The target is a helix-turn-helix motif from Bacteroidota.

Target sequence: MSTVTVQVIKTEADYQEALRRLRQLLNAPQDTPEGDEADVLTLLITAYEDKHVHIEPADPVEVIKLAMDQKDLKQADLAPYMGGRTRVSEVLNRKRGLTKSMIISLSKAFDIPVEALMPKV

Starting binder sequence: SKKEIKKMLLKFKDPEDFLKAFKKYFKEDFSEKEFEQIENFVLRIVGSKNLGLSVGKVARRVFRIFFN

Predicted starting complex, target first:
């Protein structure tokens, strides 16, 4: 008869140990004892993170700059997606927001999730 | 910066789109073995109907495990 020990994550130390154990189990097959442990750890870690971890929203201008740097693009290369070079400059200098059309075009062209380019109120 | 890349990647809703972008933007940061581990983990966890975890929450876990 086997038993499973389940521990609530109460402290940062508990959290770090849970992460360390989960890393050991990353390749555990589905429907095995190791896989079940990984699933339980994932749920416990997620609950802790939901209460203790805050992630700031992405900044659309910085996201566009990252996409440019990744593909070694210049502002002129963005013009077709953003309605011309003047519009590109204005957006990158934070003088103009992204339109829905710009967001859709950039998202598809650079594999950026639409929500990373949308302002949130 | 890598911080902004991580924030962007958390907004994907489809695991395959997340993995495609993750591989693109972190191309030189991980070995092929590490990418395989990450892909297997993401697809397994998001595909598990009993866990109910979004791609964003699984991505957060990847960042904690692989970026310390």
């Amino acid at each position: 008869m086997s038993t499973v020990t389940v521990q609530v994550i109460k402290t940062e130390a508990d959290y770090q140990e849970a992460l360390r154990r989960l890393r050991q189990l990353l390749n555990a097959p589905q429907d095995t004892p190791e896989g079940d442990e990984a699933d339980v750890l994932t749920l416990l870690i997620t609950a802790y993170e939901d209460k203790h971890v805050h992630i700031e929203p992405a900044d659309p201008v910085e996201v566009i700059k990252l996409a440019m740097d990744q593909k070694d693009l210049k502002q002129a290369d963005l013009a077709p997606y953003m309605g011309g070079r003047t519009r590109v400059s204005e957006v990158l200098n934070r003088k103009r927001g992204l339109t829905k059309s710009m967001i859709i075009s950039l998202s598809k062209a650079f594999d950026i999730p639409v929500e990373a380019l949308m302002p949130k109120v | 910066s890598k911080k902004e890349i991580k924030k962007m990647l958390l907004k994907f809703k489809d695991p395959e789109d997340f993995l495609k972008a993750f591989k693109k933007y972190f191309k030189e940061d991980f070995s092929e073995k590490e990418f395989e581990q990450i892909e297997n983990f993401v697809l397994r966890i998001v595909g598990s109907k009993n866990l109910g975890l979004s791609v964003g929450k699984v991505a957060r876990r990847v960042f904690r495990i692989f970026f310390n």

Every structure and outcome described here reflects how a prediction model saw the interface, and none was measured in a laboratory.

## Candidate 1: position 25

Glutamate in place of the binder's Tyr25 was predicted to destabilize the complex severely. The tyrosine, on helix 2, had rested against the target's Gln70, and without it the model could not place the binder reliably. A short, charged side chain was probably a poor substitute for the broad aromatic ring.

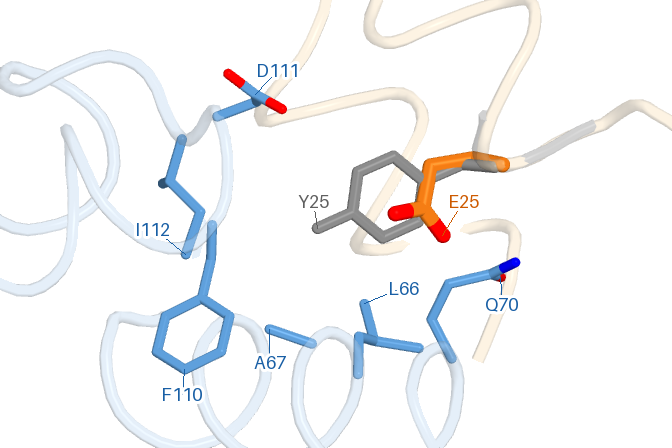
Glutamate in place of Tyr25, laid onto the earlier pose near the target's Gln70, Phe110 and Asp111, with the old side chain gray, the new one orange and target residues blue. Here and below, any dashes link polar atoms that lie close in one sampled model; the text goes by what most predictions agree on, which may be fewer bonds.

## Candidate 2: position 20

Arginine in place of the binder's Lys20 left computed binding essentially unchanged. The lysine, on helix 2, had no consistent partner, whereas arginine formed a salt bridge with the target's Asp111. Exposed ion pairs compete with water, which may explain why this one added so little. The starting design remained the running best.

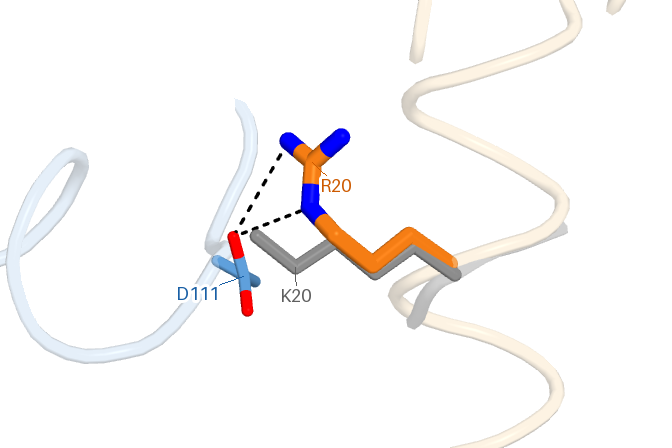
Arginine in place of Lys20, beside the target's Asp111.

## Candidate 3: position 53

With phenylalanine in place of the binder's Leu53, computed binding went down. This loop leucine had lain against the target's Thr46, and the ring extended that contact to Thr42 and Leu43. Touching more surface did not help, perhaps because a rigid ring fitted this partly polar patch less comfortably.

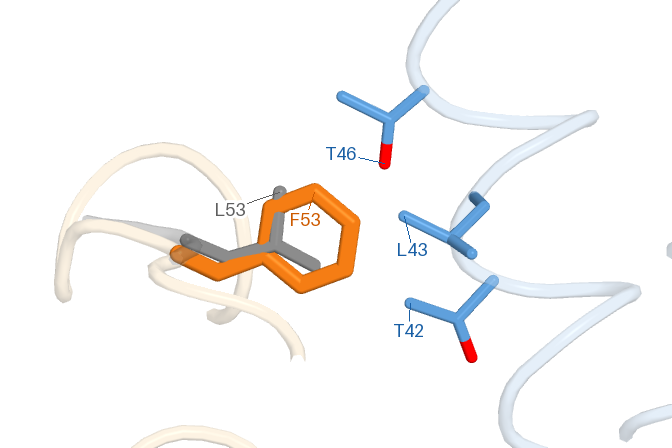
Phenylalanine in place of Leu53, with the target's Thr42, Leu43 and Thr46.

## Candidate 4: position 4

Lysine in place of the binder's Glu4 was predicted to improve binding, and this candidate became the running best. The glutamate, on helix 1, had hydrogen-bonded to the backbone of the target's Asp59 and leaned on Glu62 and Leu66. Lysine only grazed Leu66, but the binder's Lys7 gained a salt bridge to the target's Glu62 and a backbone hydrogen bond with Ala58. Removing a negative charge from an acidic neighborhood plausibly mattered more than any contact of the new side chain.

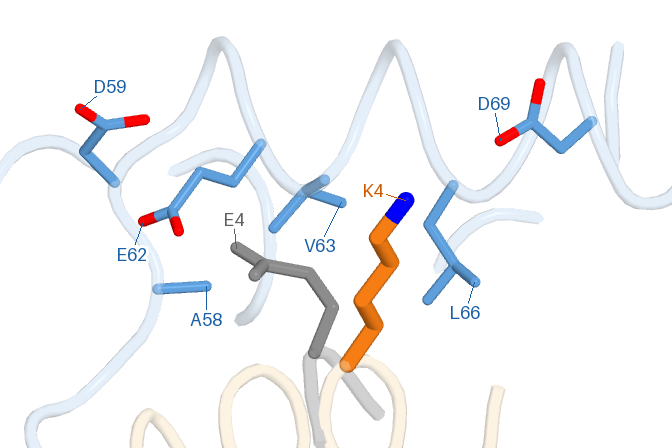
Lysine in place of Glu4, near the target's Asp59, Glu62 and Leu66.

## Candidate 5: position 44

Histidine in place of the binder's Arg44 had a strongly negative predicted effect. From helix 3, the arginine had formed a salt bridge with the target's Asp39, touched Gln30 and hydrogen-bonded to the backbone of Ala28 and Gly35. The mutant had no dependable docking arrangement. Histidine, shorter and usually neutral, presumably could supply neither the reach nor the charge.

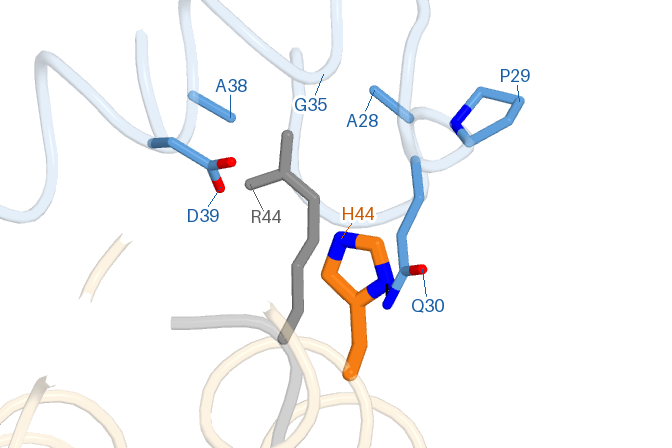
Histidine in place of Arg44, with the target's Ala28, Gln30, Gly35 and Asp39.

## Candidate 6: positions 11, 41 and 64

Three binder mutations came together: glutamine in place of Lys11, tyrosine in place of Phe41 and glutamine in place of Arg64. They were predicted to stabilize the complex, and all were carried into the new running best.

The binder shifted on the target. On helix 1, Lys11 had hydrogen-bonded to the backbone of the target's Ala58 and Met118; glutamine bonded to that of Glu56 and settled among Ala58, Pro113, Glu115 and Ala116. On helix 3, Tyr41 kept the old ring's contacts with the target's Leu22 and Leu26 and added a hydrogen bond to Thr42. On helix 4, Gln64 gave up arginine's salt bridge to the target's Glu12, stayed against Tyr15 and also met Leu19 and Val53. This candidate alone could not apportion the credit.

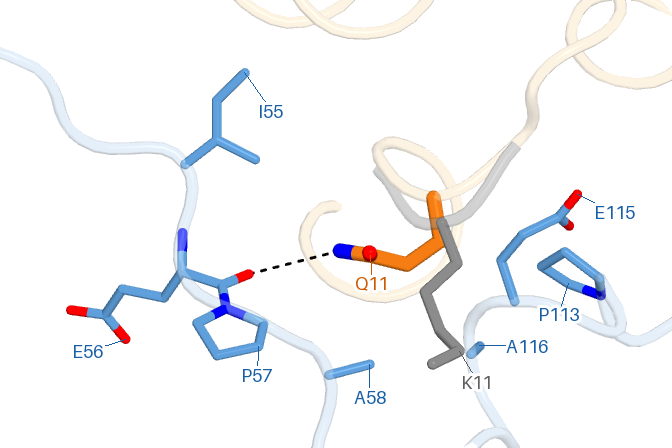
Glutamine in place of Lys11, among the target's Glu56, Ala58, Pro113, Glu115 and Ala116.

## Candidate 7: positions 13, 57 and 61

Computed binding fell when the binder received glutamine in place of Lys13, arginine in place of Lys57 and tyrosine in place of Arg61. The first two preserved their contacts, with the target's Glu115 and Asp50 respectively. Tyr61, on helix 4, kept the hydrogen bond to the target's Thr46 but lost the contact with Leu22 and the salt bridge to Glu49. That missing charge pair was a plausible cause, though it was not isolated.

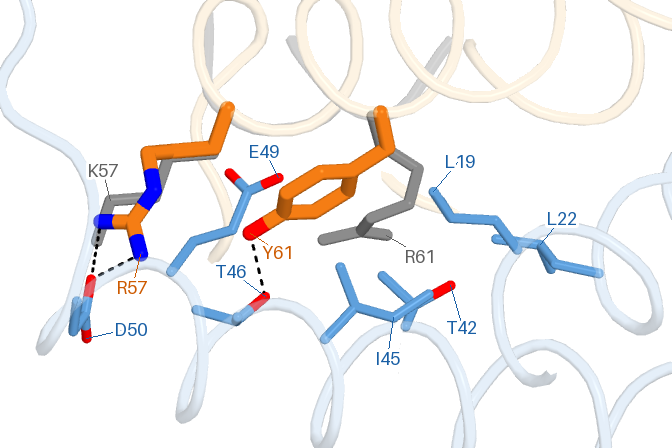
Tyrosine in place of Arg61 and arginine in place of Lys57, with the target's Leu22, Thr46, Glu49 and Asp50.

## Candidate 8: position 5

Lysine in place of the binder's Ile5 was predicted to impair binding. Isoleucine had covered the target's Leu66, while lysine found no lasting partner, and the binder's Lys4 lost touch with Leu66 as well. Helix 1 apparently needed a nonpolar side chain facing that leucine.

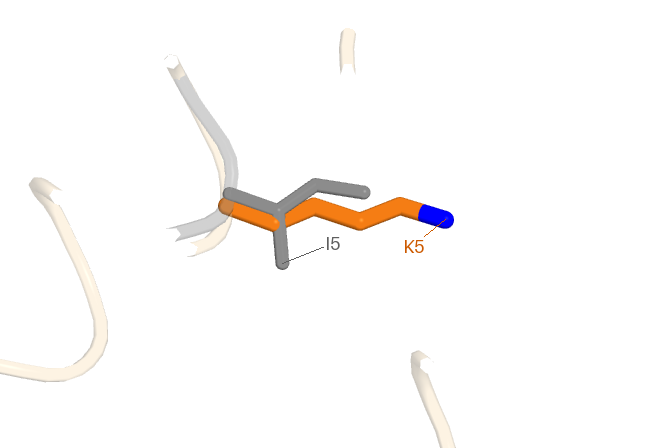
Lysine in place of Ile5, with the old binder laid onto the new pose and no target residue close enough to draw.

## Candidate 9: positions 36, 51 and 61

The predicted effect was about neutral for a binder with arginine in place of Glu36, aspartate in place of Leu51 and lysine in place of Arg61. Position 36, on helix 3, lost a faint contact with the target's Asn27, and loop position 51 let go of Asp39 and Leu43. Lys61 retained both the hydrogen bond to the target's Thr46 and the salt bridge to Glu49. This fitted the idea that positive charge mattered there, although gains and losses could have canceled. The running best was unchanged.

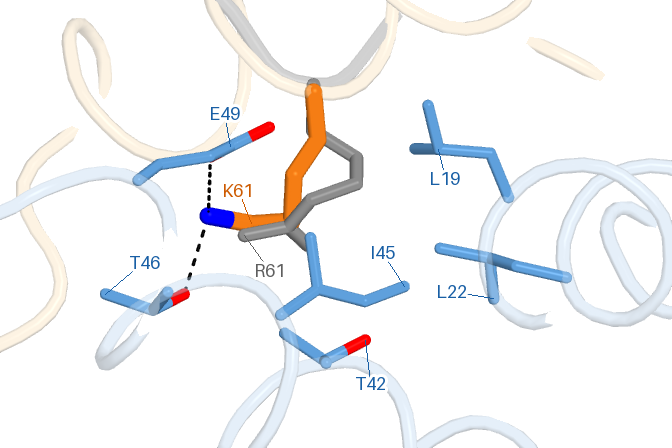
Lysine in place of Arg61, with the target's Thr42, Ile45, Thr46 and Glu49.

## Candidate 10: position 6

Computed binding went up with glutamate in place of the binder's Lys6, making this the running best. Neither side chain on helix 1 held a contact with the target. Far away, the binder's Asn40 gained a hydrogen bond to the backbone of the target's Leu26, but the contacts did not really explain the result. Glutamate might have steadied the lysine-rich helix from within.

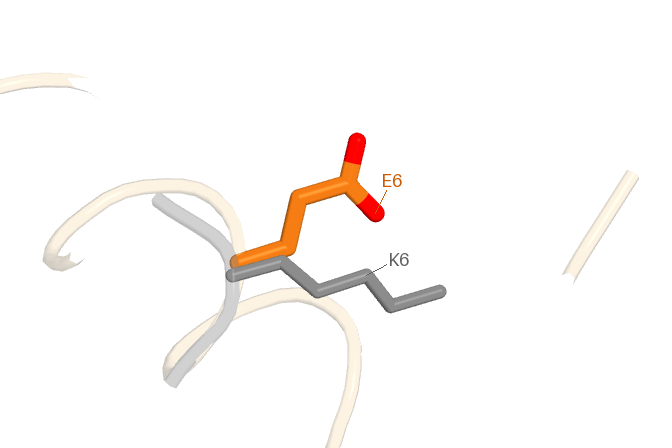
Glutamate in place of Lys6, with no target residue near enough to be shown.

## Candidate 11: position 41

Phenylalanine in place of the binder's Tyr41, a return to the starting residue, was predicted to impair binding badly. The ring still sat on the target's Leu22 and Leu26, but the hydrogen bond to Thr42 was gone, and helix 1 lost contacts with the target's Glu56, Ile55 and Leu66. Since only the hydroxyl had been removed, it appeared important for holding this pose, and may have contributed to the gain in candidate 6.

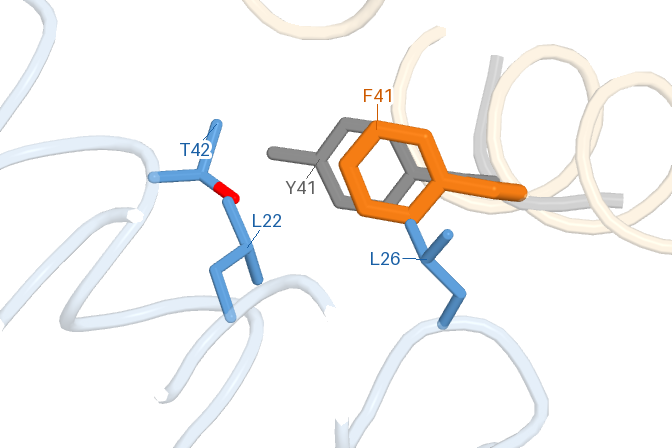
Phenylalanine in place of Tyr41, with the target's Leu22, Leu26 and Thr42.

## Candidate 12: position 36

Asparagine in place of the binder's Glu36 made no real difference to computed binding and was not kept. Glutamate had merely brushed the target's Asn27, and asparagine made no regular contact. As in candidate 9, this position seemed to lie at a forgiving edge of the interface.

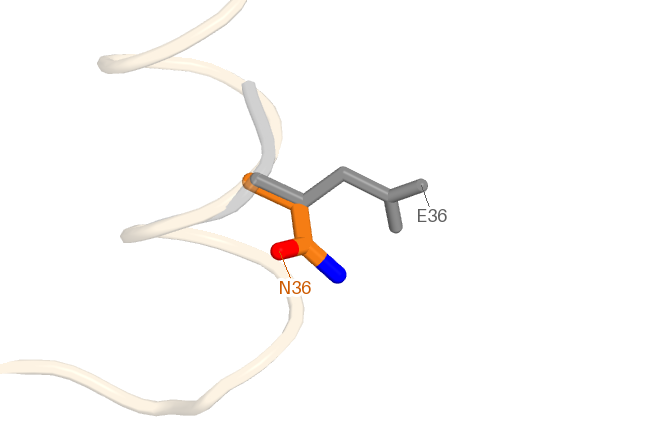
Asparagine in place of Glu36, with no target residue within drawing range.

## Candidate 13: positions 10, 25 and 57

Alanine in place of Leu10, threonine in place of Tyr25 and arginine in place of Lys57 together sent the binder's computed binding sharply down. Ala10, on helix 1, no longer reached the target's Ile55. Thr25 lost the tyrosine's contacts with the target's Gln70 and Asp111 and its hydrogen bond to the Phe110 backbone, whereas Arg57 kept the salt bridge to Asp50. The two shortened side chains were the likelier causes, and candidate 1 pointed particularly to the missing tyrosine.

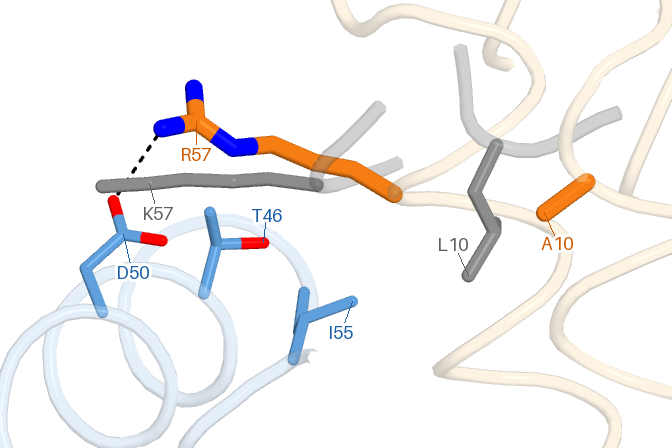
Arginine in place of Lys57 and alanine in place of Leu10, with the target's Thr46, Asp50 and Ile55.

## Candidate 14: positions 44, 61 and 65

This binder carried proline in place of Arg44, lysine in place of Arg61 and valine in place of Ile65, and the predicted effect was heavily negative. No trustworthy pose emerged. Proline removed the charge that had paired with the target's Asp39 and could have distorted helix 3. Valine shortened a helix 4 side chain that had met the target's Leu19, Leu22 and Arg23. Given candidates 5 and 9, proline looked more suspect than lysine, but valine's share remained unknown.

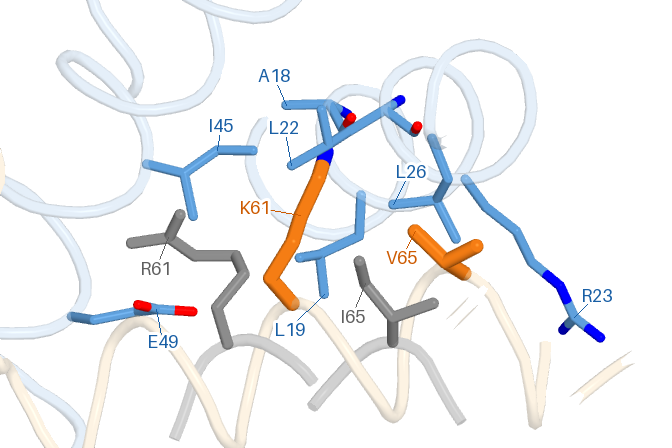
Lysine in place of Arg61 and valine in place of Ile65, laid onto the earlier pose by the target's Leu19, Leu22, Arg23 and Glu49.

## Candidate 15: positions 8, 41 and 60

Isoleucine in place of the binder's Met8, phenylalanine in place of Tyr41 and alanine in place of Arg60 were predicted to destabilize the complex greatly. On helix 1, Ile8 still touched the target's Val63 and Leu66 but not Ile112 or Pro113, which the longer methionine had reached. Phe41 again lacked the bond to the target's Thr42. On helix 4, Ala60 lost all of arginine's contacts, including salt bridges to the target's Glu49 and Asp50. Phe41 alone had already caused a large predicted loss, so the other mutations could not be judged separately.

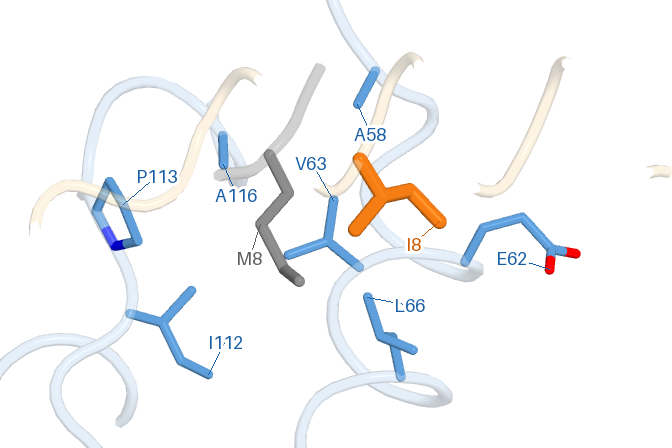
Isoleucine in place of Met8, with the target's Val63, Leu66, Ile112 and Pro113.

## Candidate 16: position 65

With lysine in place of the binder's Ile65, computed binding dropped steeply. Isoleucine had nestled against the target's Leu19, Leu22 and Arg23, and lysine held on to none of them. A positive charge was probably unwelcome on a greasy patch bordered by arginine.

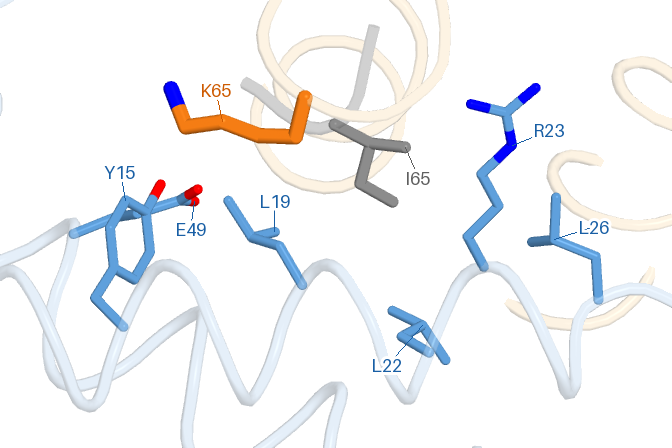
Lysine in place of Ile65, near the target's Leu19, Leu22 and Arg23.

## Candidate 17: position 1

Tryptophan in place of the binder's Ser1 was predicted to impair binding substantially. The terminal serine had just skimmed the target's Leu66. Tryptophan lay against Gln70, while the binder's Met8 lost its contact with Leu66. The bulky ring may have nudged helix 1, but these small changes did not account for so large a loss.

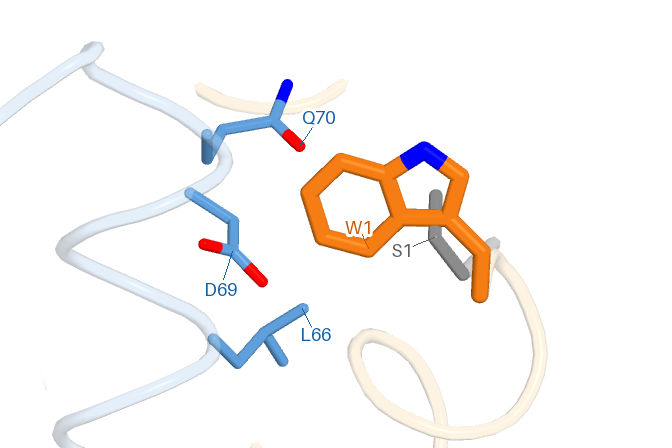
Tryptophan in place of Ser1, beside the target's Leu66, Asp69 and Gln70.

## Candidate 18: position 60

For threonine in place of the binder's Arg60, the predicted effect was negative. Arginine had formed salt bridges with the target's Glu49 and Asp50, hydrogen-bonded to the backbone of Glu49 and Val53, and lain along Ile55. Threonine scarcely reached Glu49. Like alanine, it probably lacked the length and charge this acidic site favored.

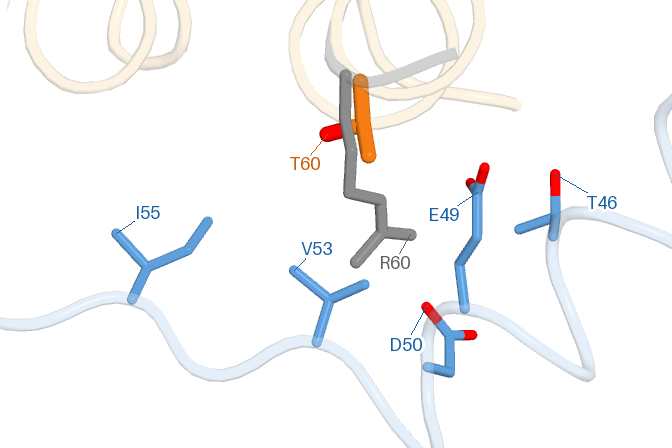
Threonine in place of Arg60, with the target's Glu49, Asp50, Val53 and Ile55.

## The overall best and what the target wants

Candidate 10 was the overall best, with a confidently modelled interface and far better predicted binding than the starting design. It carried lysine in place of Glu4, glutamate in place of Lys6, glutamine in place of Lys11, tyrosine in place of Phe41 and glutamine in place of Arg64.

Final binder sequence: SKKKIEKMLLQFKDPEDFLKAFKKYFKEDFSEKEFEQIENYVLRIVGSKNLGLSVGKVARRVFQIFFN

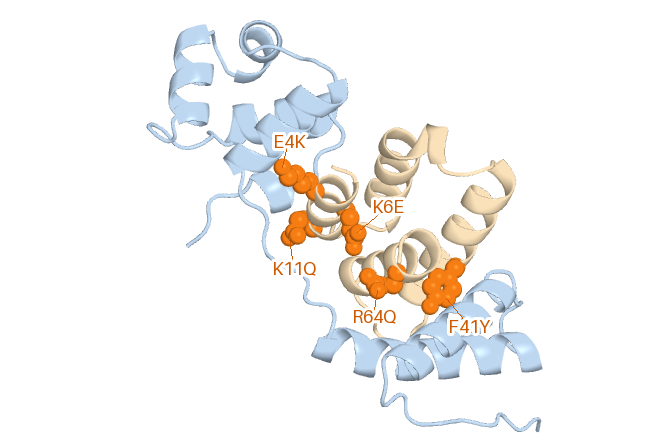
The whole final complex, with the target pale blue, the binder pale orange and side chains that differ from the start as orange spheres.

The predictions favored long, positive binder side chains facing the target's acids: Arg44 at Asp39, Arg60 at Glu49 and Asp50, and probably arginine or lysine at position 61, also facing Glu49. At binder position 4, near the target's Asp59 and Glu62, they preferred lysine to glutamate.

They also favored nonpolar cover for the target's leucines, with the binder's Ile5 on Leu66 and Ile65 on Leu19 and Leu22. Tyrosine suited places where a ring and a hydrogen bond could work together: the binder's Tyr25 by the target's Gln70 and Phe110 backbone, and Tyr41 across Leu22, Leu26 and Thr42. The binder's Met8, Leu10, Gln11 and Gln64 also lined the interface but were never tested singly, and Glu6 helped without touching the target.

The predictions argued against putting lysine at binder positions 5 or 65, shortening the arginines at 44 or 60, and replacing either interface tyrosine. Extra bulk at positions 1 and 53 was also disfavored, even though it added contacts, while the substitutions tried at positions 20 and 36 made little difference.